# Designing an antibody Fv against an archaeal eL8-family protein

The target is a ribosomal protein eL8/eL30/eS12/Gadd45 domain-containing protein from unclassified Candidatus Altiarchaeales, possibly just one domain of it.

Target sequence: MKKLTKNLDIMLKTGEALMGSNSVMKRLLTGKAKLVLFTENCPDDIKERVVYYSRLAKTPCHEIKASSLELGSMCKTQYPVSVMAIINQGDSEITELFK

Starting Fv, numbered sequentially along each chain: VH: QVQLQQSDAELVKPGASVKISCKASGYGVTKRKLHWVKQKPEQGLEWIGYIIIKFELPKYNEKFKGKATLTADKSSSTAYMQLNSLTSEDSAVYFCKMDGEPYWGQGTTLTVSS VL: DIVMTQSQKFMSTSLGNRVSVTCKASQNVEDYVAWFQQKPGQSPKTLIYSATNRYSGVPDRFTGSGSGTDFTLTINNVQSEDLAEYFCQQDELSRWTFGGGTKLEIK

Here is the predicted structure of the unmutated complex.
């Protein structure tokens, strides 16, 4: 996970992201994101909706090998993050990790 | 124990399409990543992509986008890989492999011959 | 793509010996490496995951070691049934790449 953690840190400092299933869903309904990530322990119904709306918005989405607690930690939040959207990758290579 | 059963060997003509199946049985098989791998004699292995059967969520190696289409049937716990516009370069043994399990599918031999 | 290099394509040994199969990653892959065995005419069987962990049923004479870029599969007390090809595989971010394989022959 070091490679993902490093790119998330760069992206959050130089780019833009949304965290949480509600924020990500609203973005997918009204615009585009560069990439959507969801965790292994993301609830199944949320995974299904994220996959569905990402497909409609033609936005790539990926399940990462991490828990919501781990993703929250990588993003330096004080709460678990089960879904996030990359709006602008900034100086990171985060989209290249999931190509 | 997870078990993977692949469809039988195929002999096809250039330009055709083929659909290879991998039926998964066991605990949690629809929620795990099920990978597809190509092995040519004496050329090693190439990762094609994976699918999560429950969500019909495929991911592809860029080299295989347009060549391979990964689909699934949740009700039968079966993954499918369709290969299009077949050439002799597609002749290989194709394996499915469940993430987190030691055993691979038995392999499906594809022969593309005129 | 992360390139996995097995520099030796062939290795020859005698029964009871110890052999080591090496694998080098082009980038740091932490411990996201698996080793698998393929006997002639058979499907592969994964022996080691996360660089060092044996799957249940894999003999303890198979050990994995390494992290980062340098990885080793060691076979102690080589048996006749160990005649096979051995591959390393990286699994960082669920995108797989494979070493070219090392064929183990027994004199």
């Amino acid at each position: 996970m070091k490679k993902l953690t490093k790119n998330l840190d760069i992206m959050l400092k130089t780019g833009e992201a949304l965290m949480g299933s509600n924020s990500v869903m609203k973005r997918l309904l009204t615009g585009k994101a560069k990439l959507v990530l969801f965790t292994e322990n993301c609830p199944d119904d949320i995974k299904e909706r994220v996959v569905y709306y990402s497909r409609l918005a033609k936005t790539p989405c990926h399940e990462i090998k991490a828990s919501s607690l781990e993703l929250g930690s990588m993003c330096k939040t004080q709460y678990p993050v089960s879904v996030m959207a990359i709006i602008n990758q900034g100086d990171s290579e985060i989209t290249e990790l999931f190509k | 124990q997870v078990q993977l059963q692949q469809s039988d060997a195929e002999l096809v003509k250039p330009g055709a399409s083929v659909k290879i199946s991998c039926k998964a049985s066991g605990y949690g098989v629809t929620k795990r990543k099920l990978h597809w791998v190509k092995q040519k004699p004496e050329q090693g292995l190439e990762w094609i992509g994976y699918i999560i059967i429950k969500f019909e969520l495929p991911k592809y190696n860029e080299k295989f986008k347009g060549k391979a289409t990964l689909t699934a049937d949740k009700s039968s716990s079966t993954a499918y890989m369709q290969l299009n516009s077949l050439t002799s370069e597609d002749s290989a043994v194709y394996f499915c492999k469940m993430d987190g399990e030691p055993y691979w599918g038995q392999g499906t031999t594809l022969t593309v011959s005129s | 793509d992360i390139v996995m290099t097995q520099s030796q394509k062939f290795m020859s040994t005698s029964l009871g010996n110890r052999v080591s199969v090496t694998c080098k990653a082009s980038q740091n892959v932490e411990d996201y490496v698996a080793w698998f065995q393929q006997k002639p005419g058979q499907s592969p069987k994964t022996l080691i995951y996360s660089a060092t962990n044996r799957y249940s049923g894999v003999p303890d004479r198979f050990t994995g070691s390494g992290s980062g870029t340098d990885f080793t599969l060691t076979i102690n007390n080589v048996q006749s049934e160990d005649l096979a090809e051995y591959f390393c595989q990286q699994d960082e971010l669920s995108r797989w790449t494979f070493g070219g394989g090392t064929k183990l022959e027994i004199k």

Every structure and every statement about binding here comes from computation, not from experiment.

## Round 1: light-chain L93R

Problem: What happens when light-chain L93R puts a positive charge in CDR-L3?

Solution: The variant is expected to be a much weaker binder than the starting design, which remains the current lead. The leucine rests against target L97 and F98, whereas the arginine variant has no reliable modelled pose. This hydrophobic helical patch probably accommodates a charge poorly.

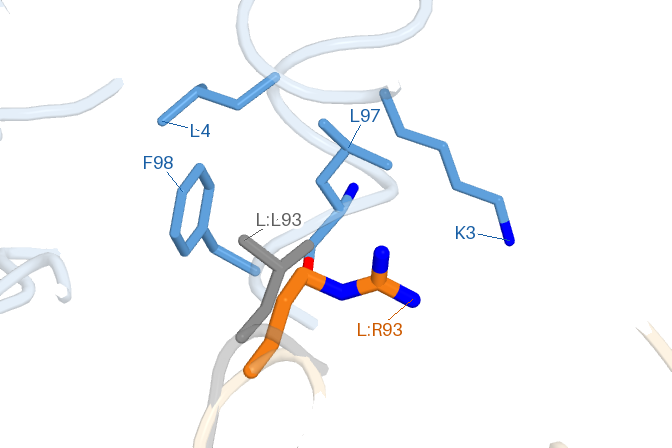
Light-chain L93R near target K3, L97 and F98, with the old side chain gray, the new one orange and target residues blue. In every panel, a dashed line is a polar contact in that particular model; the text counts only contacts that most of the models share.

## Round 2: light-chain D91P

Problem: How does light-chain D91P, also in CDR-L3, affect the prediction?

Solution: The predicted effect is strongly negative, so the lead stands. The aspartate forms a salt bridge with target K65, and with proline the complex cannot be modelled confidently. Proline removes the charge and restricts the backbone, and either could be responsible.

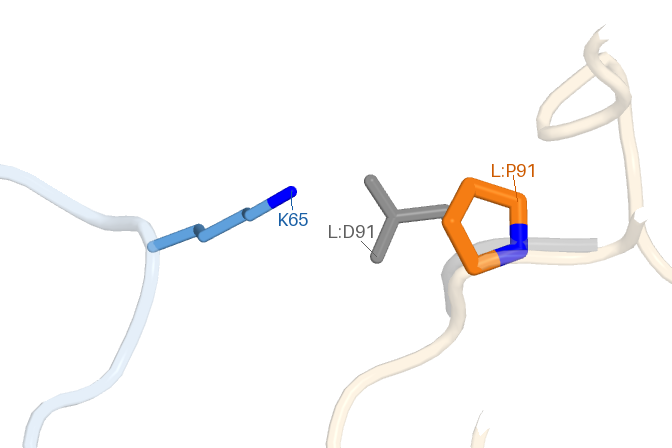
Light-chain D91P beside target K65, with the variant laid onto the earlier design's pose.

## Round 3: heavy-chain K33R+I52Q

Problem: What follows from pairing heavy-chain K33R in CDR-H1 with I52Q in CDR-H2?

Solution: Predicted binding is essentially unchanged, and neither substitution is kept. Arginine retains the lysine's salt bridge and backbone hydrogen bond to target E63 and adds a salt bridge to E40, but lies against the like-charged K65. Glutamine swaps nonpolar contact with E63 for a hydrogen bond, while heavy-chain L57 shifts from target V51 to C61. Gains and losses may cancel.

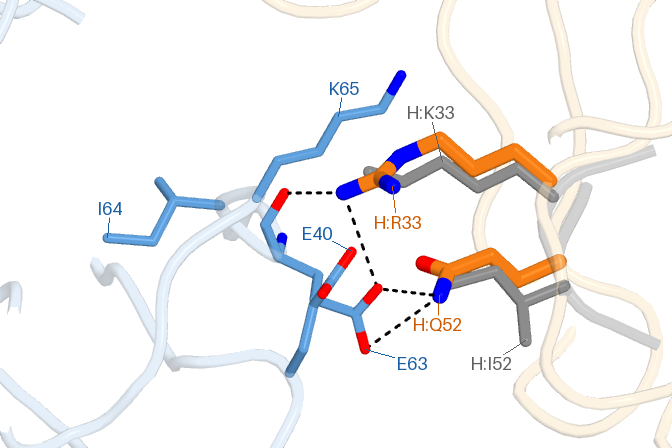
Heavy-chain K33R+I52Q with target E40, E63, I64 and K65.

## Round 4: heavy-chain I52L+D99E

Problem: Heavy-chain I52L+D99E makes conservative changes in CDR-H2 and CDR-H3. How does it compare?

Solution: It comes out ahead in the prediction and becomes the current lead. Leucine leans on target E63 as isoleucine did. The longer glutamate keeps the salt bridge to target K65 and also nestles against that residue, while heavy-chain L57 picks up target C61. Extra reach may help, though the substitutions share the credit.

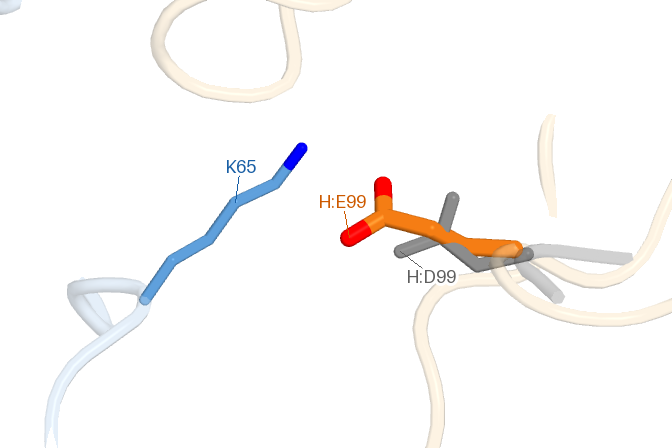
Heavy-chain D99E next to target K65.

## Round 5: light-chain R95G

Problem: What does removing a CDR-L3 side chain through light-chain R95G do?

Solution: It is predicted to diminish binding and is dropped. The arginine hydrogen-bonds to the backbone of K99, the target's last residue, while glycine makes no lasting contact. Heavy-chain K59 turns from the target's C61 backbone to that of K99, and heavy-chain E99 ends up near the like-charged target E40. The rearrangement apparently fails to make up for the arginine.

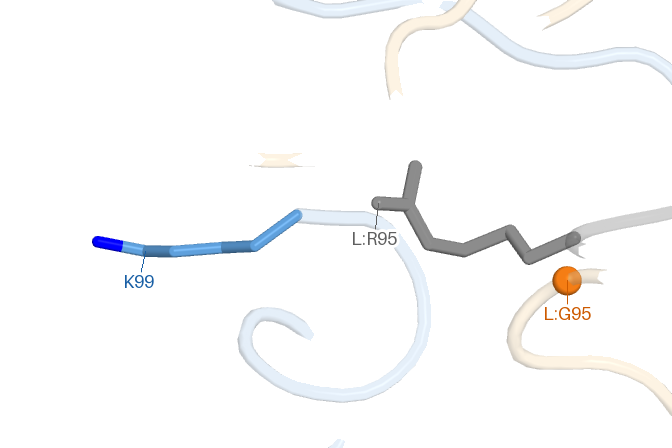
Light-chain R95G near target K99.

## Round 6: heavy-chain G28T+K33R

Problem: How does the lead respond to heavy-chain G28T+K33R, both in CDR-H1?

Solution: The variant is expected to be a stronger binder and takes over as the current lead. In the previous lead, the lysine hydrogen-bonds to the backbone of target E63. Arginine's broad charged tip forms salt bridges with both E40 and E63, and the residue also lies along K65. That is a plausible source of the gain. Neither glycine nor threonine at position 28 steadily touches the target, but an effect on loop shape cannot be excluded.

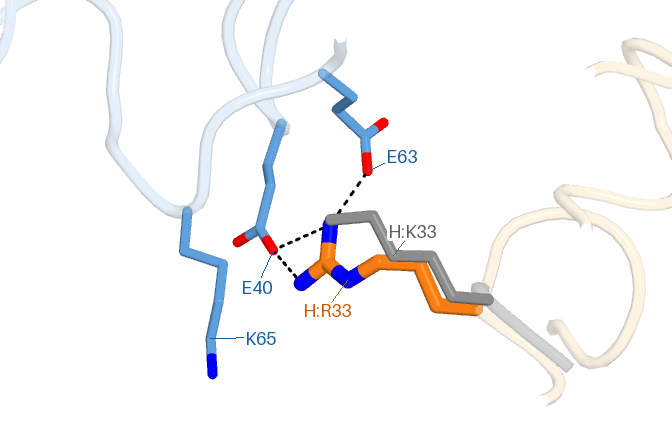
Heavy-chain K33R with target E40, E63 and K65.

## Round 7: heavy-chain Y50N

Problem: What is the effect of heavy-chain Y50N at the start of CDR-H2?

Solution: The design falls far behind in the prediction, and tyrosine stays. It only grazes target H62 and E63, and asparagine has no stable contact. However, heavy-chain R33 loses its salt bridge to target E40, and heavy-chain K31 no longer rests on D44. The ring may matter chiefly by holding its neighbors in place.

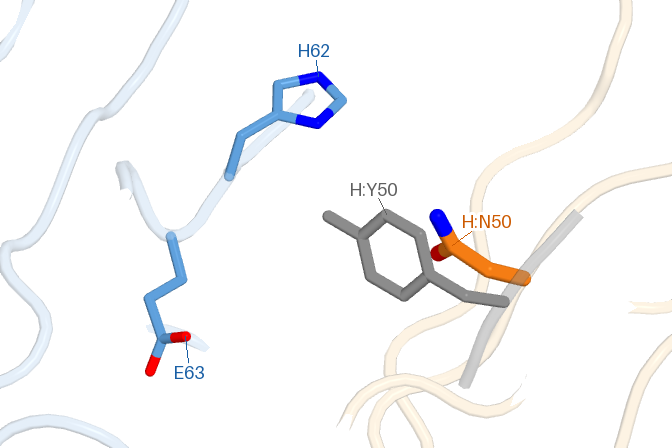
Heavy-chain Y50N near target H62 and E63.

## Round 8: heavy-chain E99Q

Problem: Heavy-chain E99Q trades an acid for an amide of similar size. What results?

Solution: The predicted effect is sharply negative, and the lead is unchanged. Glutamate's salt bridge with target K65 gives way to a glancing contact. Because shape is nearly preserved, the negative charge appears to be what this position needs.

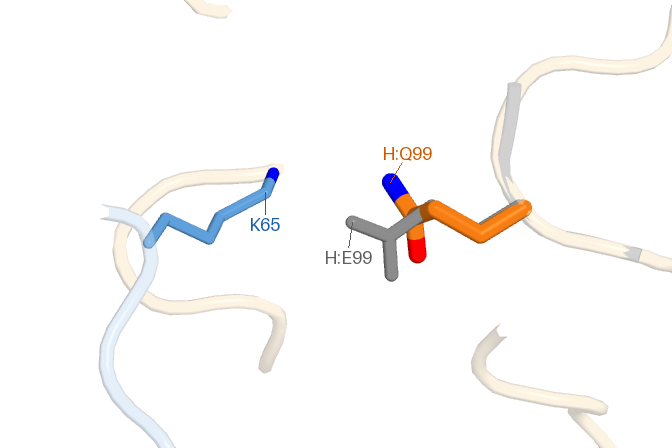
Heavy-chain E99Q beside target K65.

## Round 9: heavy-chain K54H+E56M

Problem: How does CDR-H2 fare with heavy-chain K54H+E56M?

Solution: The pair is predicted to diminish binding greatly and is discarded. Lysine's salt bridge to target D44 is replaced by a hydrogen bond from the mostly neutral histidine to E48, on the same helix. Position 56 keeps its backbone hydrogen bond to target R55, although methionine removes a negative charge near that arginine. Either loss of charge could contribute.

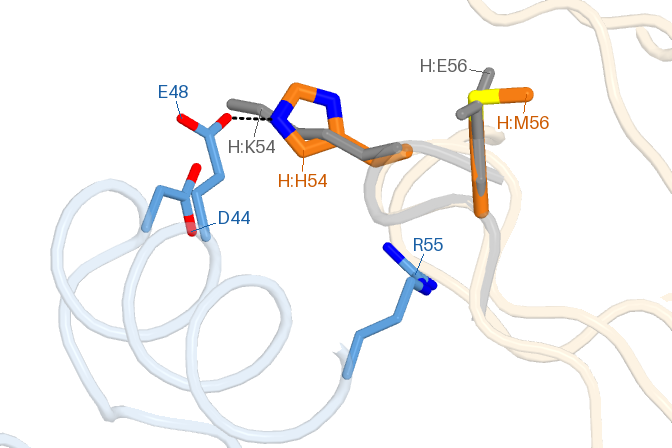
Heavy-chain K54H+E56M with target D44, E48 and R55.

## Round 10: heavy-chain L57T + light-chain L93M

Problem: What happens when heavy-chain L57T and light-chain L93M replace a leucine in each chain?

Solution: A much weaker binder is expected, so both leucines stay. In the lead, heavy-chain L57 sits against target F38 and C61, and light-chain L93 against L97. The variant yields no dependable pose. Threonine is shorter and more polar, and methionine more flexible, but their effects cannot be separated.

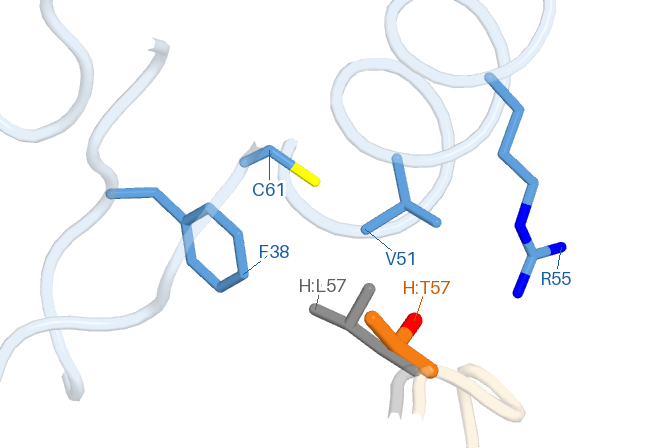
Heavy-chain L57T among target F38, V51, R55 and C61.

## Round 11: heavy-chain L57D+K59R

Problem: Where does heavy-chain L57D+K59R leave the design?

Solution: It comes out far behind in the prediction and is not adopted. The lead's L57 covers target F38 and C61, while its K59 hydrogen-bonds to the C61 backbone and lies against H62. No trustworthy pose emerges for the variant. Placing aspartate on a hydrophobic surface is a likely cost, though the arginine may also play a part.

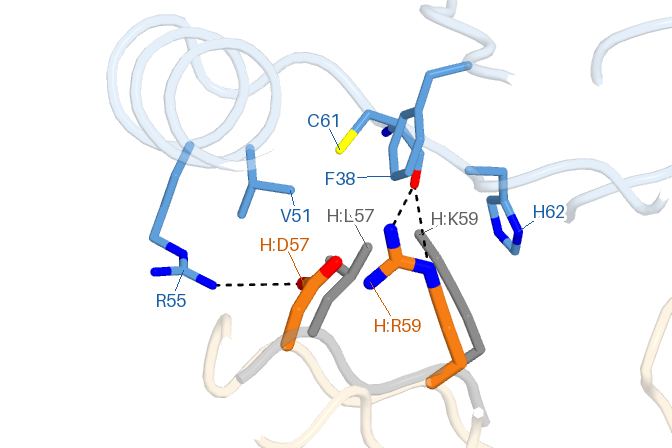
Heavy-chain L57D+K59R with target F38, V51, R55, C61 and H62.

## Round 12: heavy-chain L52N + light-chain E92W

Problem: What comes of combining heavy-chain L52N with light-chain E92W in CDR-L3?

Solution: Predicted binding drops steeply, and the lead holds. The leucine touches target E63, and the glutamate lies along target K3 and forms a salt bridge with it. The variant's placement is uncertain. Tryptophan cannot supply that charge pairing and asparagine offers less nonpolar surface, so both are possible causes.

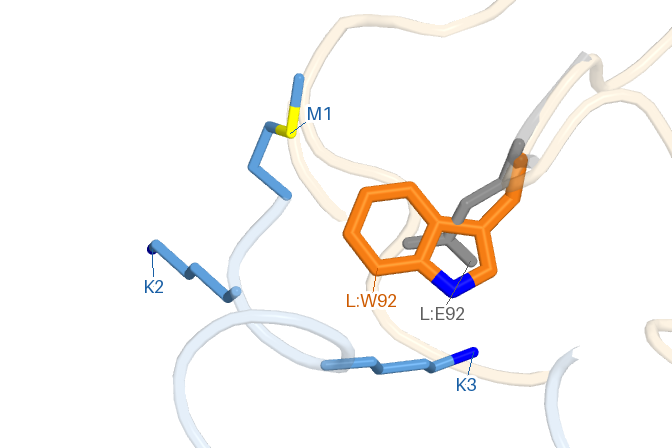
Light-chain E92W near target M1, K2 and K3, with the variant laid onto the earlier design's pose.

## Round 13: heavy-chain L57F

Problem: Heavy-chain L57F puts a larger hydrophobic residue in CDR-H2. What is the outcome?

Solution: The predicted effect is strongly negative, so leucine is retained. Phenylalanine keeps the contacts with target F38 and C61 and adds V51, while light-chain L93 gains target F98. These contacts do not explain the decline. The rigid ring may simply fit less comfortably.

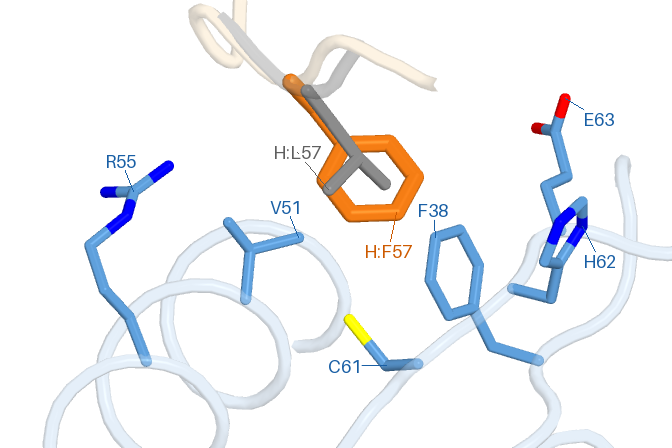
Heavy-chain L57F surrounded by target F38, V51, R55, C61, H62 and E63.

## Round 14: heavy-chain R33I+E99D

Problem: How does heavy-chain R33I+E99D compare with the current lead?

Solution: It is expected to be a far weaker binder and is set aside. The lead's R33 bridges target E40 and E63, and its E99 pairs with K65, but the variant cannot be placed with confidence. Since aspartate at position 99 paired with K65 in the starting design, losing the positive charge at 33 is the likelier cause, although it is not tested alone.

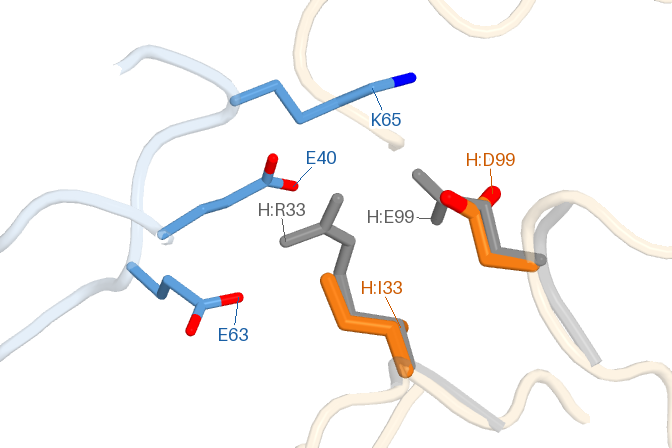
Heavy-chain R33I+E99D near target E40, E63 and K65, with the variant laid onto the earlier design's pose.

## Round 15: heavy-chain F55Y

Problem: What does adding a hydroxyl to CDR-H2 through heavy-chain F55Y do?

Solution: The design lands far behind in the prediction, and phenylalanine stays. Both rings lie against target K47 and E48. Tyrosine adds a hydrogen bond to target D44, while heavy-chain K31 stops resting on that residue. The hydroxyl may disturb the arrangement around D44, but the contacts hardly account for so large a decline.

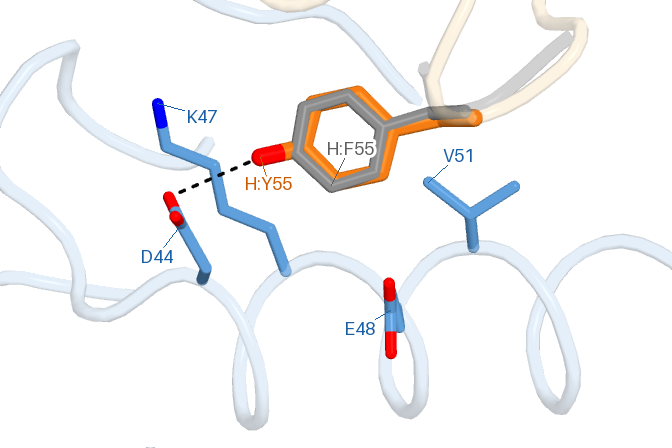
Heavy-chain F55Y with target D44, K47, E48 and V51.

## Round 16: heavy-chain R33K + light-chain E30D

Problem: Heavy-chain R33K and light-chain E30D, in CDR-L1, both preserve charge. How do they fare together?

Solution: They are predicted to diminish binding, and neither is kept. Lysine holds target E63 but lacks arginine's contacts with E40 and K65. The shorter aspartate still engages target K2 but loses glutamate's hydrogen bond to the M1 backbone. Elsewhere, heavy-chain K31 and L57 ease away from target D44 and F38, respectively, and light-chain L93 gains F98. Reduced reach at either substituted position could explain the result.

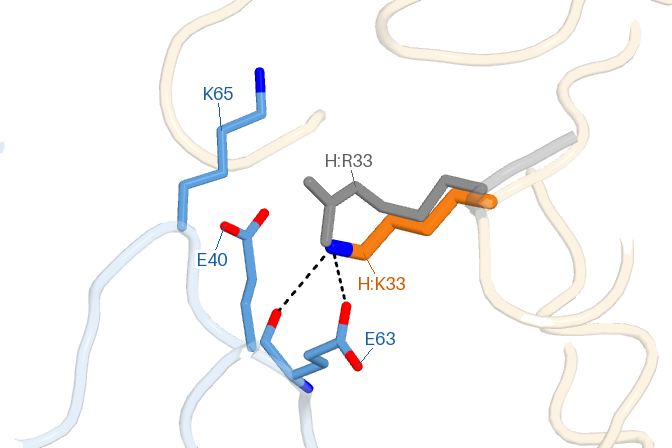
Heavy-chain R33K with target E40, E63 and K65.

## Round 17: light-chain E92G

Problem: What is the effect of light-chain E92G on its own?

Solution: A much weaker binder is expected, leaving the lead in place. Glycine has no side chain to lie along target K3 or form a salt bridge with it, and no convincing pose is found. Together with round 12, this suggests that the glutamate is an anchor, though glycine may also loosen the loop.

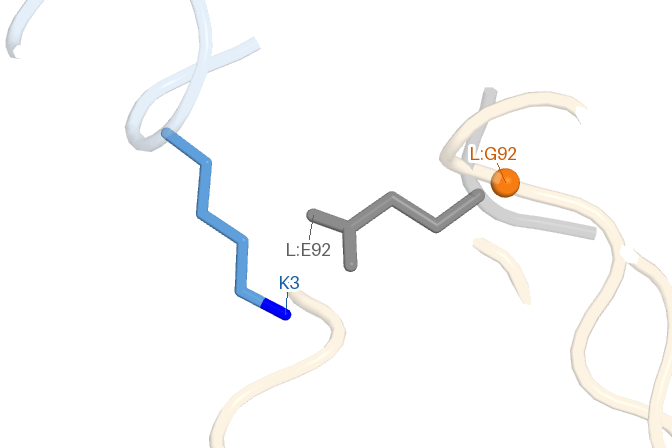
Light-chain E92G beside target K3, with the variant laid onto the earlier design's pose.

## Round 18: heavy-chain K59W

Problem: What happens when heavy-chain K59W brings a large aromatic residue into CDR-H2?

Solution: It is predicted to boost binding, and the variant becomes the current lead. Tryptophan gives up lysine's hydrogen bond to the target's C61 backbone but keeps contact with H62, and it both presses against F98 and hydrogen-bonds to its backbone. Light-chain Q27 also settles against target K3, while heavy-chain K31 loses some contact with D44. The indole probably suits this spot because it combines a broad nonpolar face with a hydrogen-bond donor.

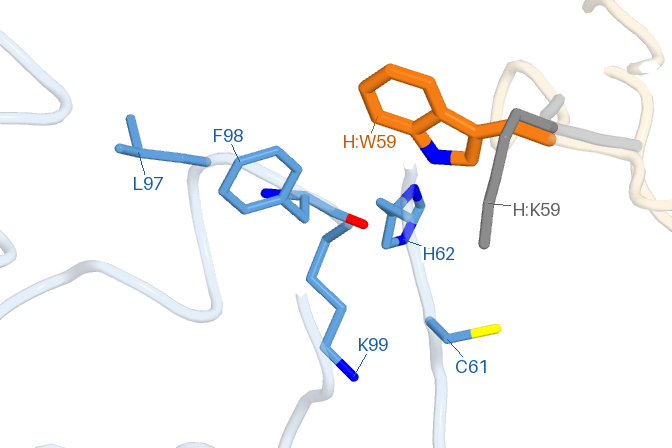
Heavy-chain K59W among target C61, H62, L97, F98 and K99.

## The resulting design

The best design carries heavy-chain G28T+K33R+I52L+K59W+D99E and the original light chain. It is expected to be a much stronger binder than the starting Fv, and its interface is modelled with confidence.

Final sequence: VH: QVQLQQSDAELVKPGASVKISCKASGYTVTKRRLHWVKQKPEQGLEWIGYILIKFELPWYNEKFKGKATLTADKSSSTAYMQLNSLTSEDSAVYFCKMEGEPYWGQGTTLTVSS VL: DIVMTQSQKFMSTSLGNRVSVTCKASQNVEDYVAWFQQKPGQSPKTLIYSATNRYSGVPDRFTGSGSGTDFTLTINNVQSEDLAEYFCQQDELSRWTFGGGTKLEIK

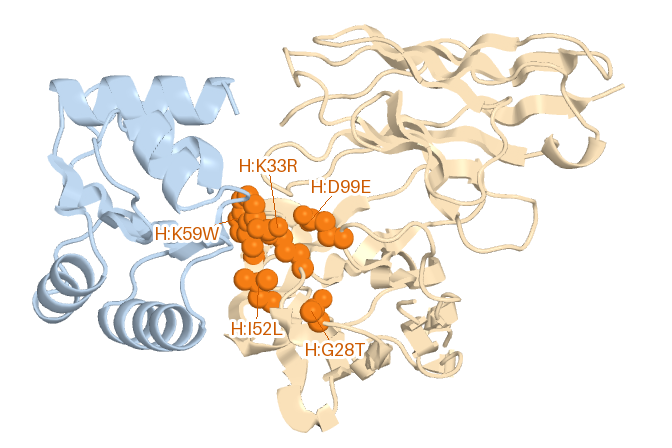
The whole final complex, with the target pale blue, the binder pale orange and side chains that differ from the start shown as orange spheres.

## What this target wants from a binder

The predictions favor complementary charges around the target's E63 strand and its neighboring loops. Heavy-chain 33 does best with arginine spanning E40 and E63, though its benefit is seen only alongside another substitution. Target K65 calls for an acid at heavy-chain 99, with glutamate in the best design, and light-chain D91 is worth preserving. Target K3 favors glutamate at light-chain 92, and heavy-chain K31 and K54 supply positive partners for D44.

The target's nonpolar surfaces favor a close fit: leucine at heavy-chain 57 against F38, V51 and C61, leucine at light-chain 93 against L97, phenylalanine at heavy-chain 55 against the D44 helix, and tryptophan at heavy-chain 59 between H62 and F98. Light-chain E30 and R95 hold the backbone at the target's two ends, and heavy-chain Y50 appears to support the site.

The predictions argue against neutralizing the salt-bridging residues, putting charges on the hydrophobic patches, or introducing proline or glycine at the tested CDR-L3 positions. They also caution against judging a substitution by added contacts alone, since heavy-chain L57F and F55Y each gain contact yet are expected to bind much more weakly.